Substitutions in a minibinder against dynein light chain 2

The target was cytoplasmic dynein light chain 2.

Target sequence: MSDRKAVIKNADMSEDMQQDAVDCATQAMEKYNIEKDIAAYIKKEFDKKYNPTWHCIVGRNFGSYVTHETKHFIYFYLGQVAILLFKSG

Starting binder sequence: GLSDEDFEEVERLVERYLRRLRAGPYTLEEIRAIAEELARRIRRRFGFKVMAIVVMSDGEAIIFLEAAENSDLVVRIRLDRGVPRATLERN

All structures and binding outcomes here were computed predictions, not laboratory measurements.

The first trial made three substitutions in the binder, p.Met51Leu, p.Ser57Glu and p.Asn91Glu, and predicted affinity rose. On strand 1, Leu51 kept methionine's backbone hydrogen bond to target His68 and its packing against Phe86 and Ser88, but lost Thr70. Loop residue 57 gave up its hydrogen bonds to target Asn61, while Glu91 on strand 4 gained a salt bridge to target Lys43. That charge pair may have helped, though it was not tested alone. This design became the baseline.

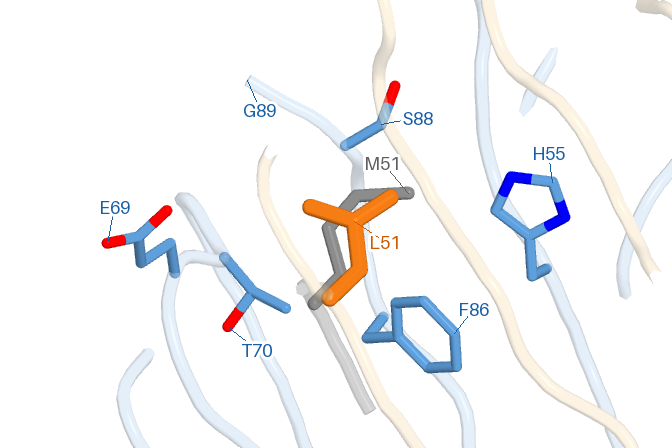
The p.Met51Leu site, with the old side chain gray, the new one orange, and target His55, Glu69, Thr70, Phe86 and Ser88 blue. Only one of the repeated predictions is pictured each time, with dashes for its possible hydrogen bonds; the description keeps to bonds found in a majority of the models.

Trial 2 tested p.Ala52Ile, and the predicted effect was strongly negative. Ala52 on strand 1 had rested against target Phe86, and with isoleucine no reliable binding pose emerged. A branched side chain probably needed more room than this site offered. Alanine stayed.

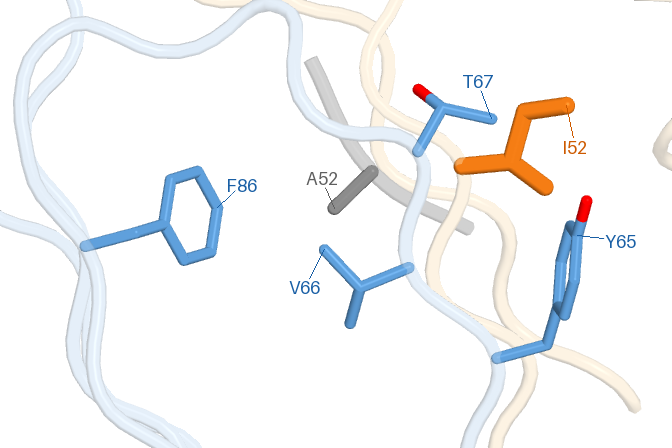
The p.Ala52Ile site with target Tyr65, Val66, Thr67 and Phe86.

With p.Ile53Gln in trial 3, predicted affinity fell sharply. Ile53 had paired its backbone with target Val66, but the variant could not be placed with confidence and was dropped. Glutamine has the same backbone groups, so the loss may have come from replacing a hydrophobic, strand-favoring side chain that held strand 1 in shape.

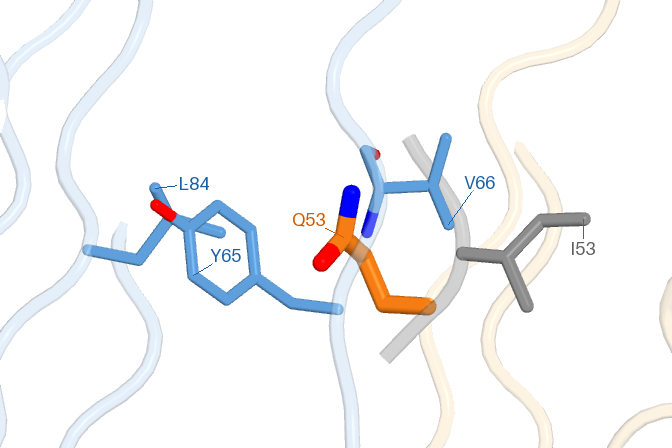
The p.Ile53Gln variant laid onto the earlier pose, beside target Tyr65, Val66 and Leu84.

Trial 4 introduced p.Asp72Tyr on strand 3, and the design was predicted to bind more weakly. Asp72 had hydrogen-bonded to target His55 and Ser88, whereas tyrosine only packed against Thr53 and His55. Other contacts disappeared too, including binder Glu91's salt bridge and binder Glu66's hydrogen bond to target Gly89. Bulk appeared a poor exchange for short polar contacts, and aspartate was kept.

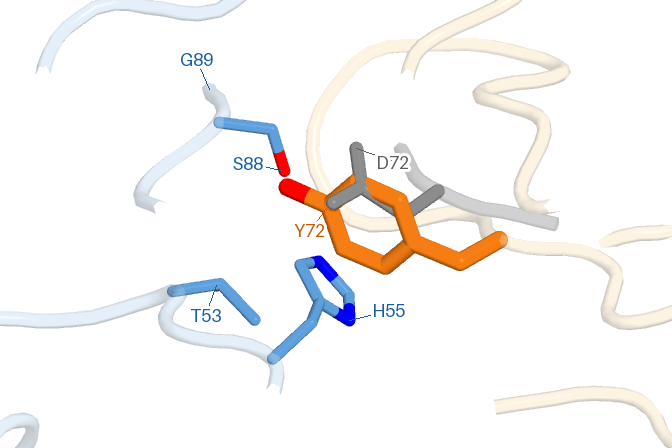
The p.Asp72Tyr site with target Thr53, His55, Ser88 and Gly89.

Trial 5 paired p.Leu51Ser with p.Val55Ile, and predicted affinity fell steeply. Leu51 had lain against target Phe86 and Ser88, and Val55 had made backbone hydrogen bonds to target Gly63 and Ser64. The variant gave no dependable complex. Lost hydrophobic surface at 51 or extra bulk at 55 could have been responsible, and neither change was retained.

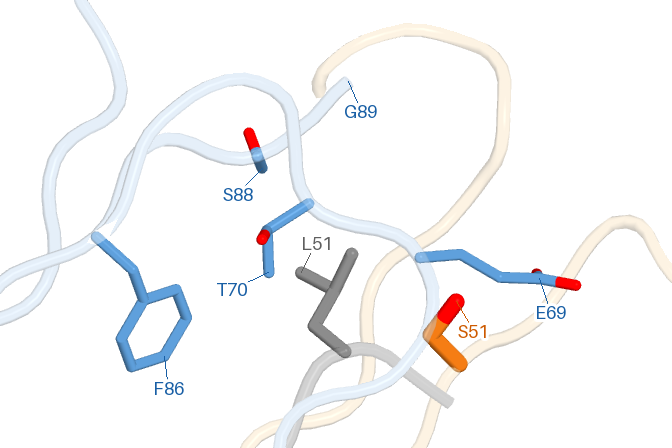
The p.Leu51Ser site overlaid on the earlier pose, with target Thr70, Phe86 and Ser88.

In trial 6, p.Lys49Ala had a strongly negative predicted effect. Lys49 on strand 1 had leaned on target Glu69, and without it the binding pose became uncertain. A long, positive side chain plausibly suited that acidic neighbor, although no salt bridge had been modelled. The baseline stood.

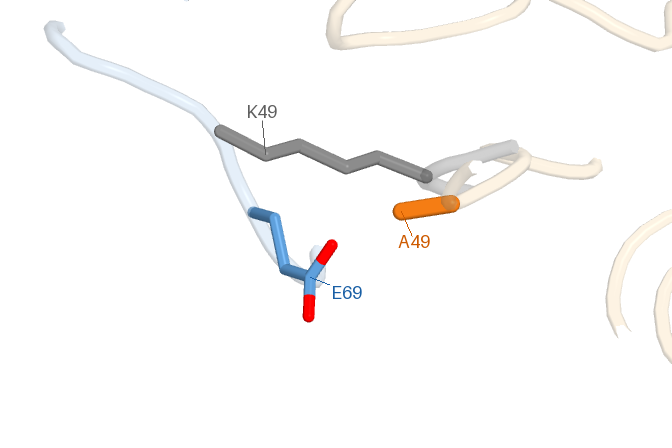
The p.Lys49Ala variant laid onto the earlier pose, next to target Glu69.

Trial 7 combined p.Phe64Tyr and p.Glu91Gln, leaving predicted affinity about unchanged. On strand 2, Tyr64 covered target His55, Ile57 and Phe86 as phenylalanine had. Gln91 traded the salt bridge with target Lys43 for packing against His55. The substitutions might each have been neutral or might have offset one another, and neither was adopted.

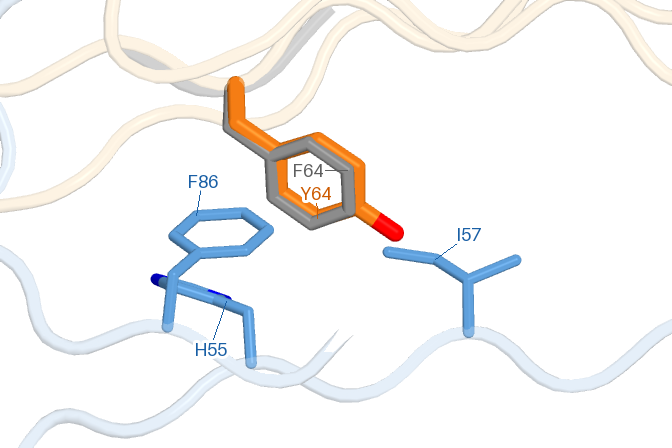
The p.Phe64Tyr site with target His55, Ile57 and Phe86.

The trial 8 design, carrying p.Leu51Ser and p.Glu91Asn, was predicted to bind far more weakly. It lacked both the leucine that had met target Phe86 and the charge that had paired with target Lys43, and it found no convincing pose. Serine at 51 was shared with trial 5, which made it a suspect without isolating it. The baseline was kept.

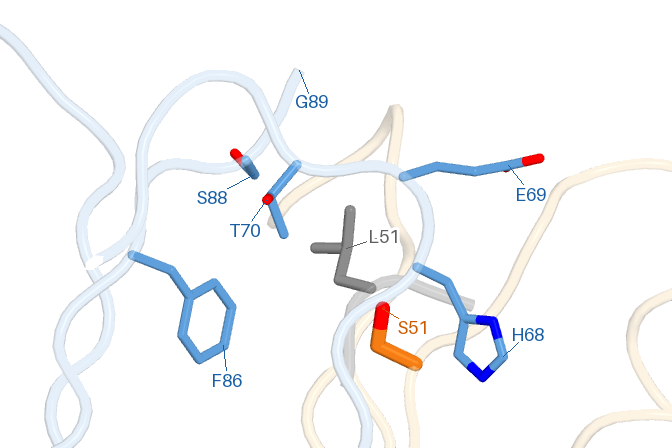
The p.Leu51Ser site overlaid on the earlier pose, with target His68, Thr70, Phe86 and Ser88.

Trial 9 brought in p.Leu28Arg and p.Leu51Met, and the predicted effect was positive. On helix 2, Leu28 had only grazed target Gly63, while arginine also brushed Asn61 and Phe62. Met51 added packing against target Glu69 and Thr70. Strand 1 changed backbone partners as well: binder residue 51 moved from target His68 to Thr67, and binder Ile53 from target Val66 to Tyr65. Binder Ala52 gained contact with target Val66. This trial alone could not apportion the credit, and both substitutions entered the baseline.

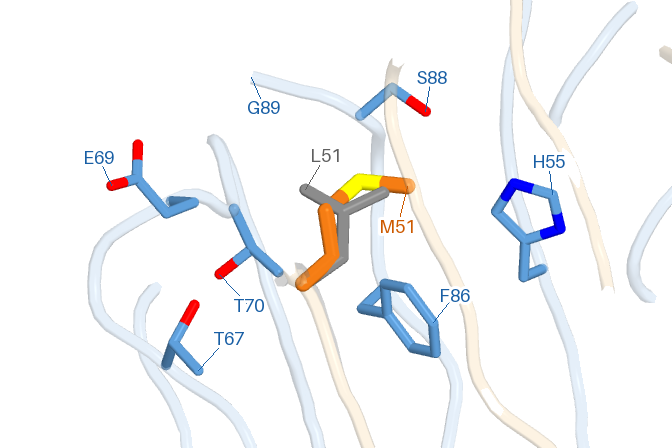
The p.Leu51Met site with target Thr67, Glu69, Thr70, Phe86 and Ser88.

Trial 10 applied p.Lys49Asn, p.Val54Asn and p.Met56Arg to strand 1, and predicted affinity fell a long way. Lys49 had contacted target Glu69, while Val54 and Met56 had covered target Ile57 and Phe62. No trustworthy pose remained. Burying polar or charged groups against that hydrophobic patch was probably costly, though losing the lysine might have sufficed. All three were discarded.

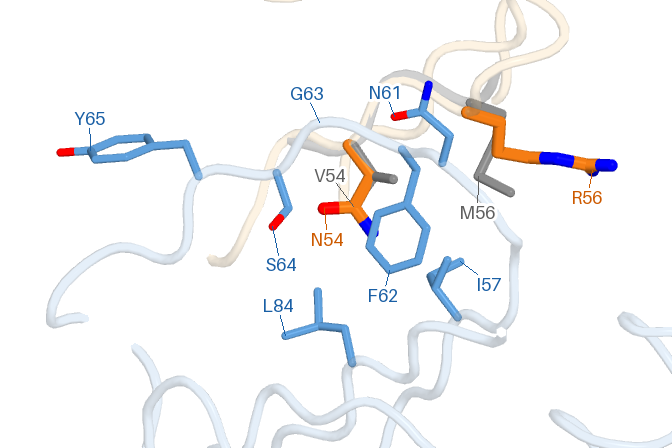
The p.Val54Asn and p.Met56Arg sites laid onto the earlier pose, with target Ile57, Phe62, Tyr65 and Leu84.

In trial 11, p.Arg28Met had a negative predicted effect. Methionine skimmed only target Gly63, losing arginine's light touch on Asn61 and Phe62. Binder Ala52 also left target Val66, and binder Val54 left target Ile57. Arginine may therefore have helped seat strand 1 indirectly, and it stayed.

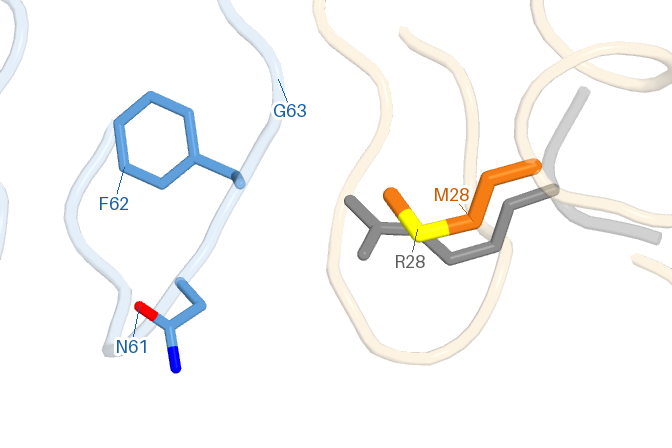
The p.Arg28Met site with target Asn61, Phe62 and Gly63.

Trial 12 grouped p.Lys49Arg, p.Ile53Gln and p.Phe64Met, and the design was predicted to bind much more weakly. The original residues had respectively met target Glu69, the Tyr65 backbone, and the patch of His55, Ile57 and Phe86. The variant had no reliable placement and was set aside. Since Gln53 had been damaging by itself, little could be inferred about the other two.

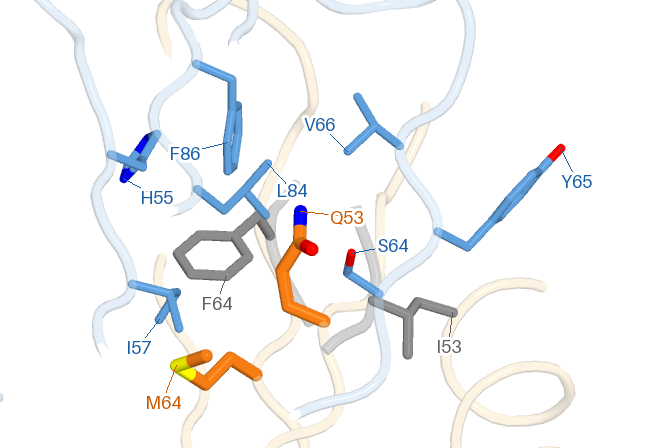
The p.Ile53Gln and p.Phe64Met sites overlaid on the earlier pose, with target His55, Ile57, Tyr65 and Phe86.

With p.Val50Phe and p.Ile53Val in trial 13, predicted affinity fell sharply. Val50 and Ile53 had used their backbones to bond with target Thr67 and Tyr65, and the new complex was too uncertain to interpret. Valine generally suits strands, so the bulky ring was perhaps the likelier cause, but the two were not separated. Neither was kept.

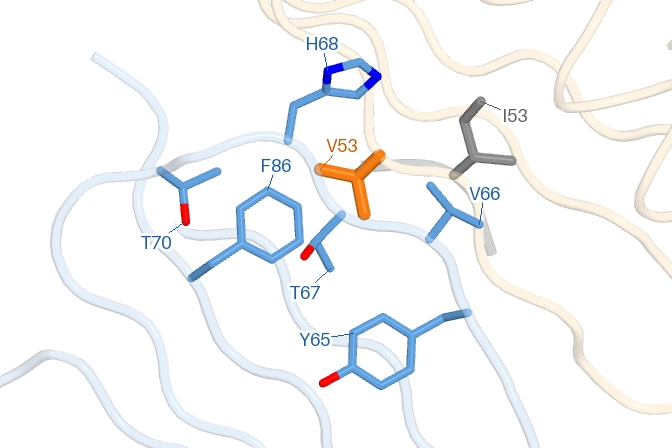
The p.Ile53Val site with target Tyr65, Val66, Thr67 and His68.

Trial 14 tested p.Val54Tyr with p.Glu57Asp, and the predicted effect was strongly negative. Tyr54 kept valine's contact with target Ile57 but exchanged Phe62 for Tyr65 and Leu84. Asp57 touched target Asn61 and Phe62 without the backbone bond to Asn61 that glutamate made in this baseline. Strand 1 returned to its earlier backbone partners, possibly to accommodate the ring. The baseline did not change.

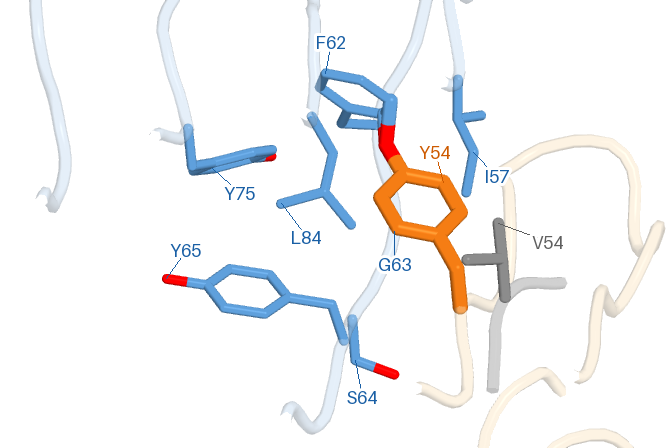
The p.Val54Tyr site with target Ile57, Phe62, Tyr65 and Leu84.

Trial 15 made p.Met51Leu alone, and predicted affinity rose. Leucine kept the same hydrogen bonds to target Thr67 and the same packing against Glu69, Thr70, Phe86 and Ser88, so the contacts did not explain the gain. This became the baseline. It differed from the trial 1 design only by binder Arg28, which pointed to arginine as the useful part of trial 9.

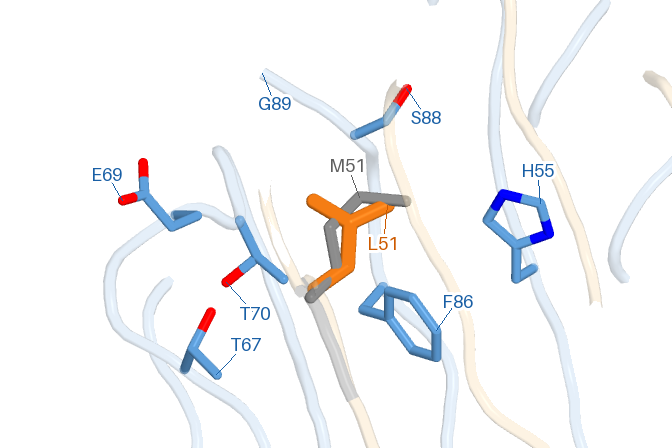
The p.Met51Leu site with target Thr67, Glu69, Thr70, Phe86 and Ser88.

Trial 16 combined p.Leu51Val, p.Glu66Gln and p.Val74Leu, giving a design predicted to bind far more weakly. Val51 paired with target His68 and Glu69 instead of Thr67. On strand 2, Gln66 lost glutamate's hydrogen bond to the target Gly89 backbone and scarcely reached Ser88. Binder residue 74 remained at the fringe of target His55. Either the shifted pairing or the lost polar contact could have mattered, and the variant was dropped.

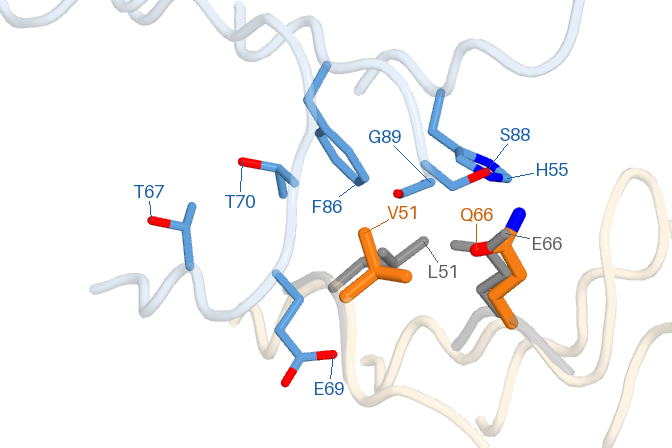
The p.Leu51Val and p.Glu66Gln sites with target Thr67, Glu69, Phe86, Ser88 and Gly89.

In trial 17, p.Phe64Tyr by itself had a strongly negative predicted effect. The ring still met target His55, Ile57 and Phe86, and binder Arg43 gained a salt bridge to target Glu69. However, binder Leu51 and Ala52 lost packing against target Glu69 and Val66, and binder Glu57 lost its backbone bond to target Asn61. The hydroxyl may have disturbed this baseline's seating, but given trial 7, its cost seemed to depend on the surrounding sequence. Phenylalanine stayed.

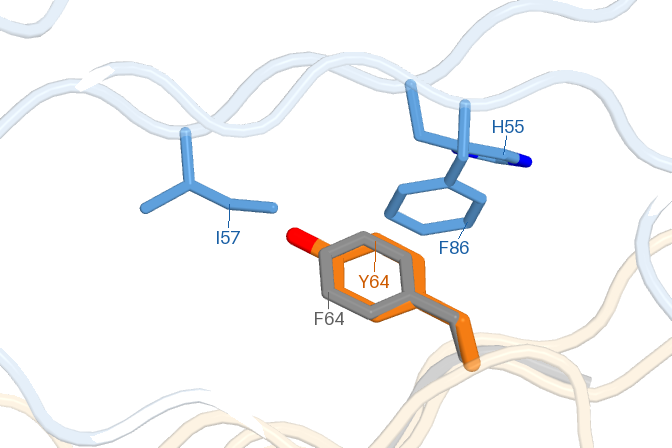
The p.Phe64Tyr site beside target His55, Ile57 and Phe86.

Trial 18 tried p.Phe64Thr, and predicted affinity fell steeply. Threonine reached target His55 and Phe86 but not Ile57, which binder Ile62 contacted instead. Binder Val50 and Leu51 lost their hydrogen bonds to target Thr67. The small polar side chain probably underfilled the space left by the ring, and it was not retained.

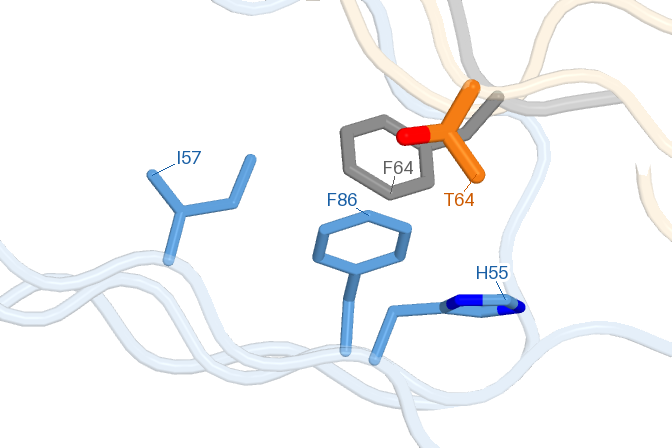
The p.Phe64Thr site with target His55, Ile57 and Phe86.

Trial 19 paired p.Arg28Val with p.Asp72Asn, and the design was predicted to bind much more weakly. Val28 settled against target Gly63, while Asn72 still touched target His55 but lost the hydrogen bonds to it and Ser88. Strand 1 also let go of target Thr67. Both positions had been sensitive to single substitutions, so either could have contributed. The baseline stood.

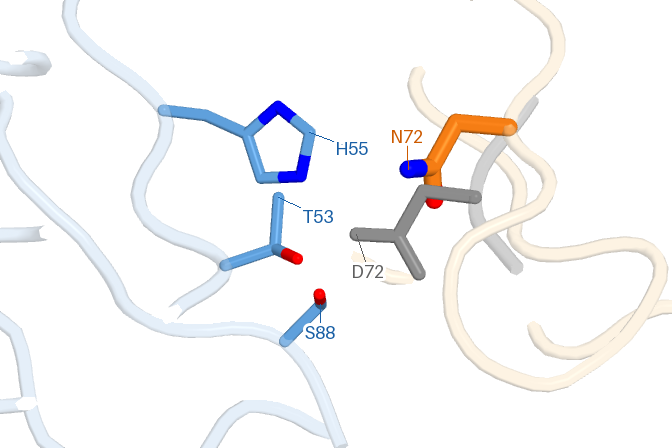
The p.Asp72Asn site with target Thr53, His55 and Ser88.

The best design overall came from trial 15 and carried p.Leu28Arg, p.Met51Leu, p.Ser57Glu and p.Asn91Glu. It was predicted to bind far more tightly than the start, with a confidently modelled interface.

Final binder sequence: GLSDEDFEEVERLVERYLRRLRAGPYTREEIRAIAEELARRIRRRFGFKVLAIVVMEDGEAIIFLEAAENSDLVVRIRLDRGVPRATLERE

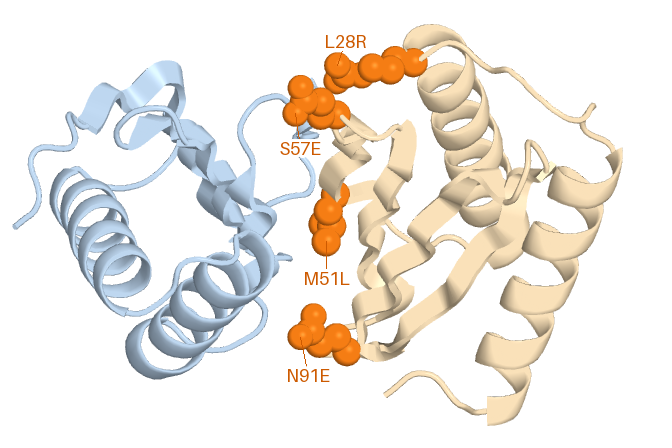
The whole final complex, with the target pale blue, the binder pale orange, and side chains that differ from the start as orange spheres.

The predictions favored a binder whose residues 49 to 57 ran along target residues 61 to 70, with backbone hydrogen bonds to target Asn61, Gly63, Tyr65 and Thr67. Along that binder segment they favored lysine at 49 beside target Glu69, leucine at 51 and a small alanine at 52 against target Phe86, and strand-forming valine or isoleucine as in Val50, Ile53 and Val55. Hydrophobic Val54 and Met56 covered target Ile57 and Phe62, and binder Phe64 supplied a nonpolar ring for target His55, Ile57 and Phe86. Support for positions 50, 54, 55 and 56 came only from contacts and combined substitutions.

Around that core, the predictions favored charged binder residues: Asp72 bonding to target His55 and Ser88, and Arg28 near target Asn61 despite its faint contact. Binder Glu66 at target Gly89 and binder Glu91 at target Lys43 also belonged to the best interface, though neither was tested alone. The changes to avoid were bulk at binder positions 52 and 72, alanine at 49, glutamine at 53, and threonine or, in the final background, tyrosine at 64. Combinations that put polar side chains at 51, 54 or 56 were also predicted to bind far more weakly.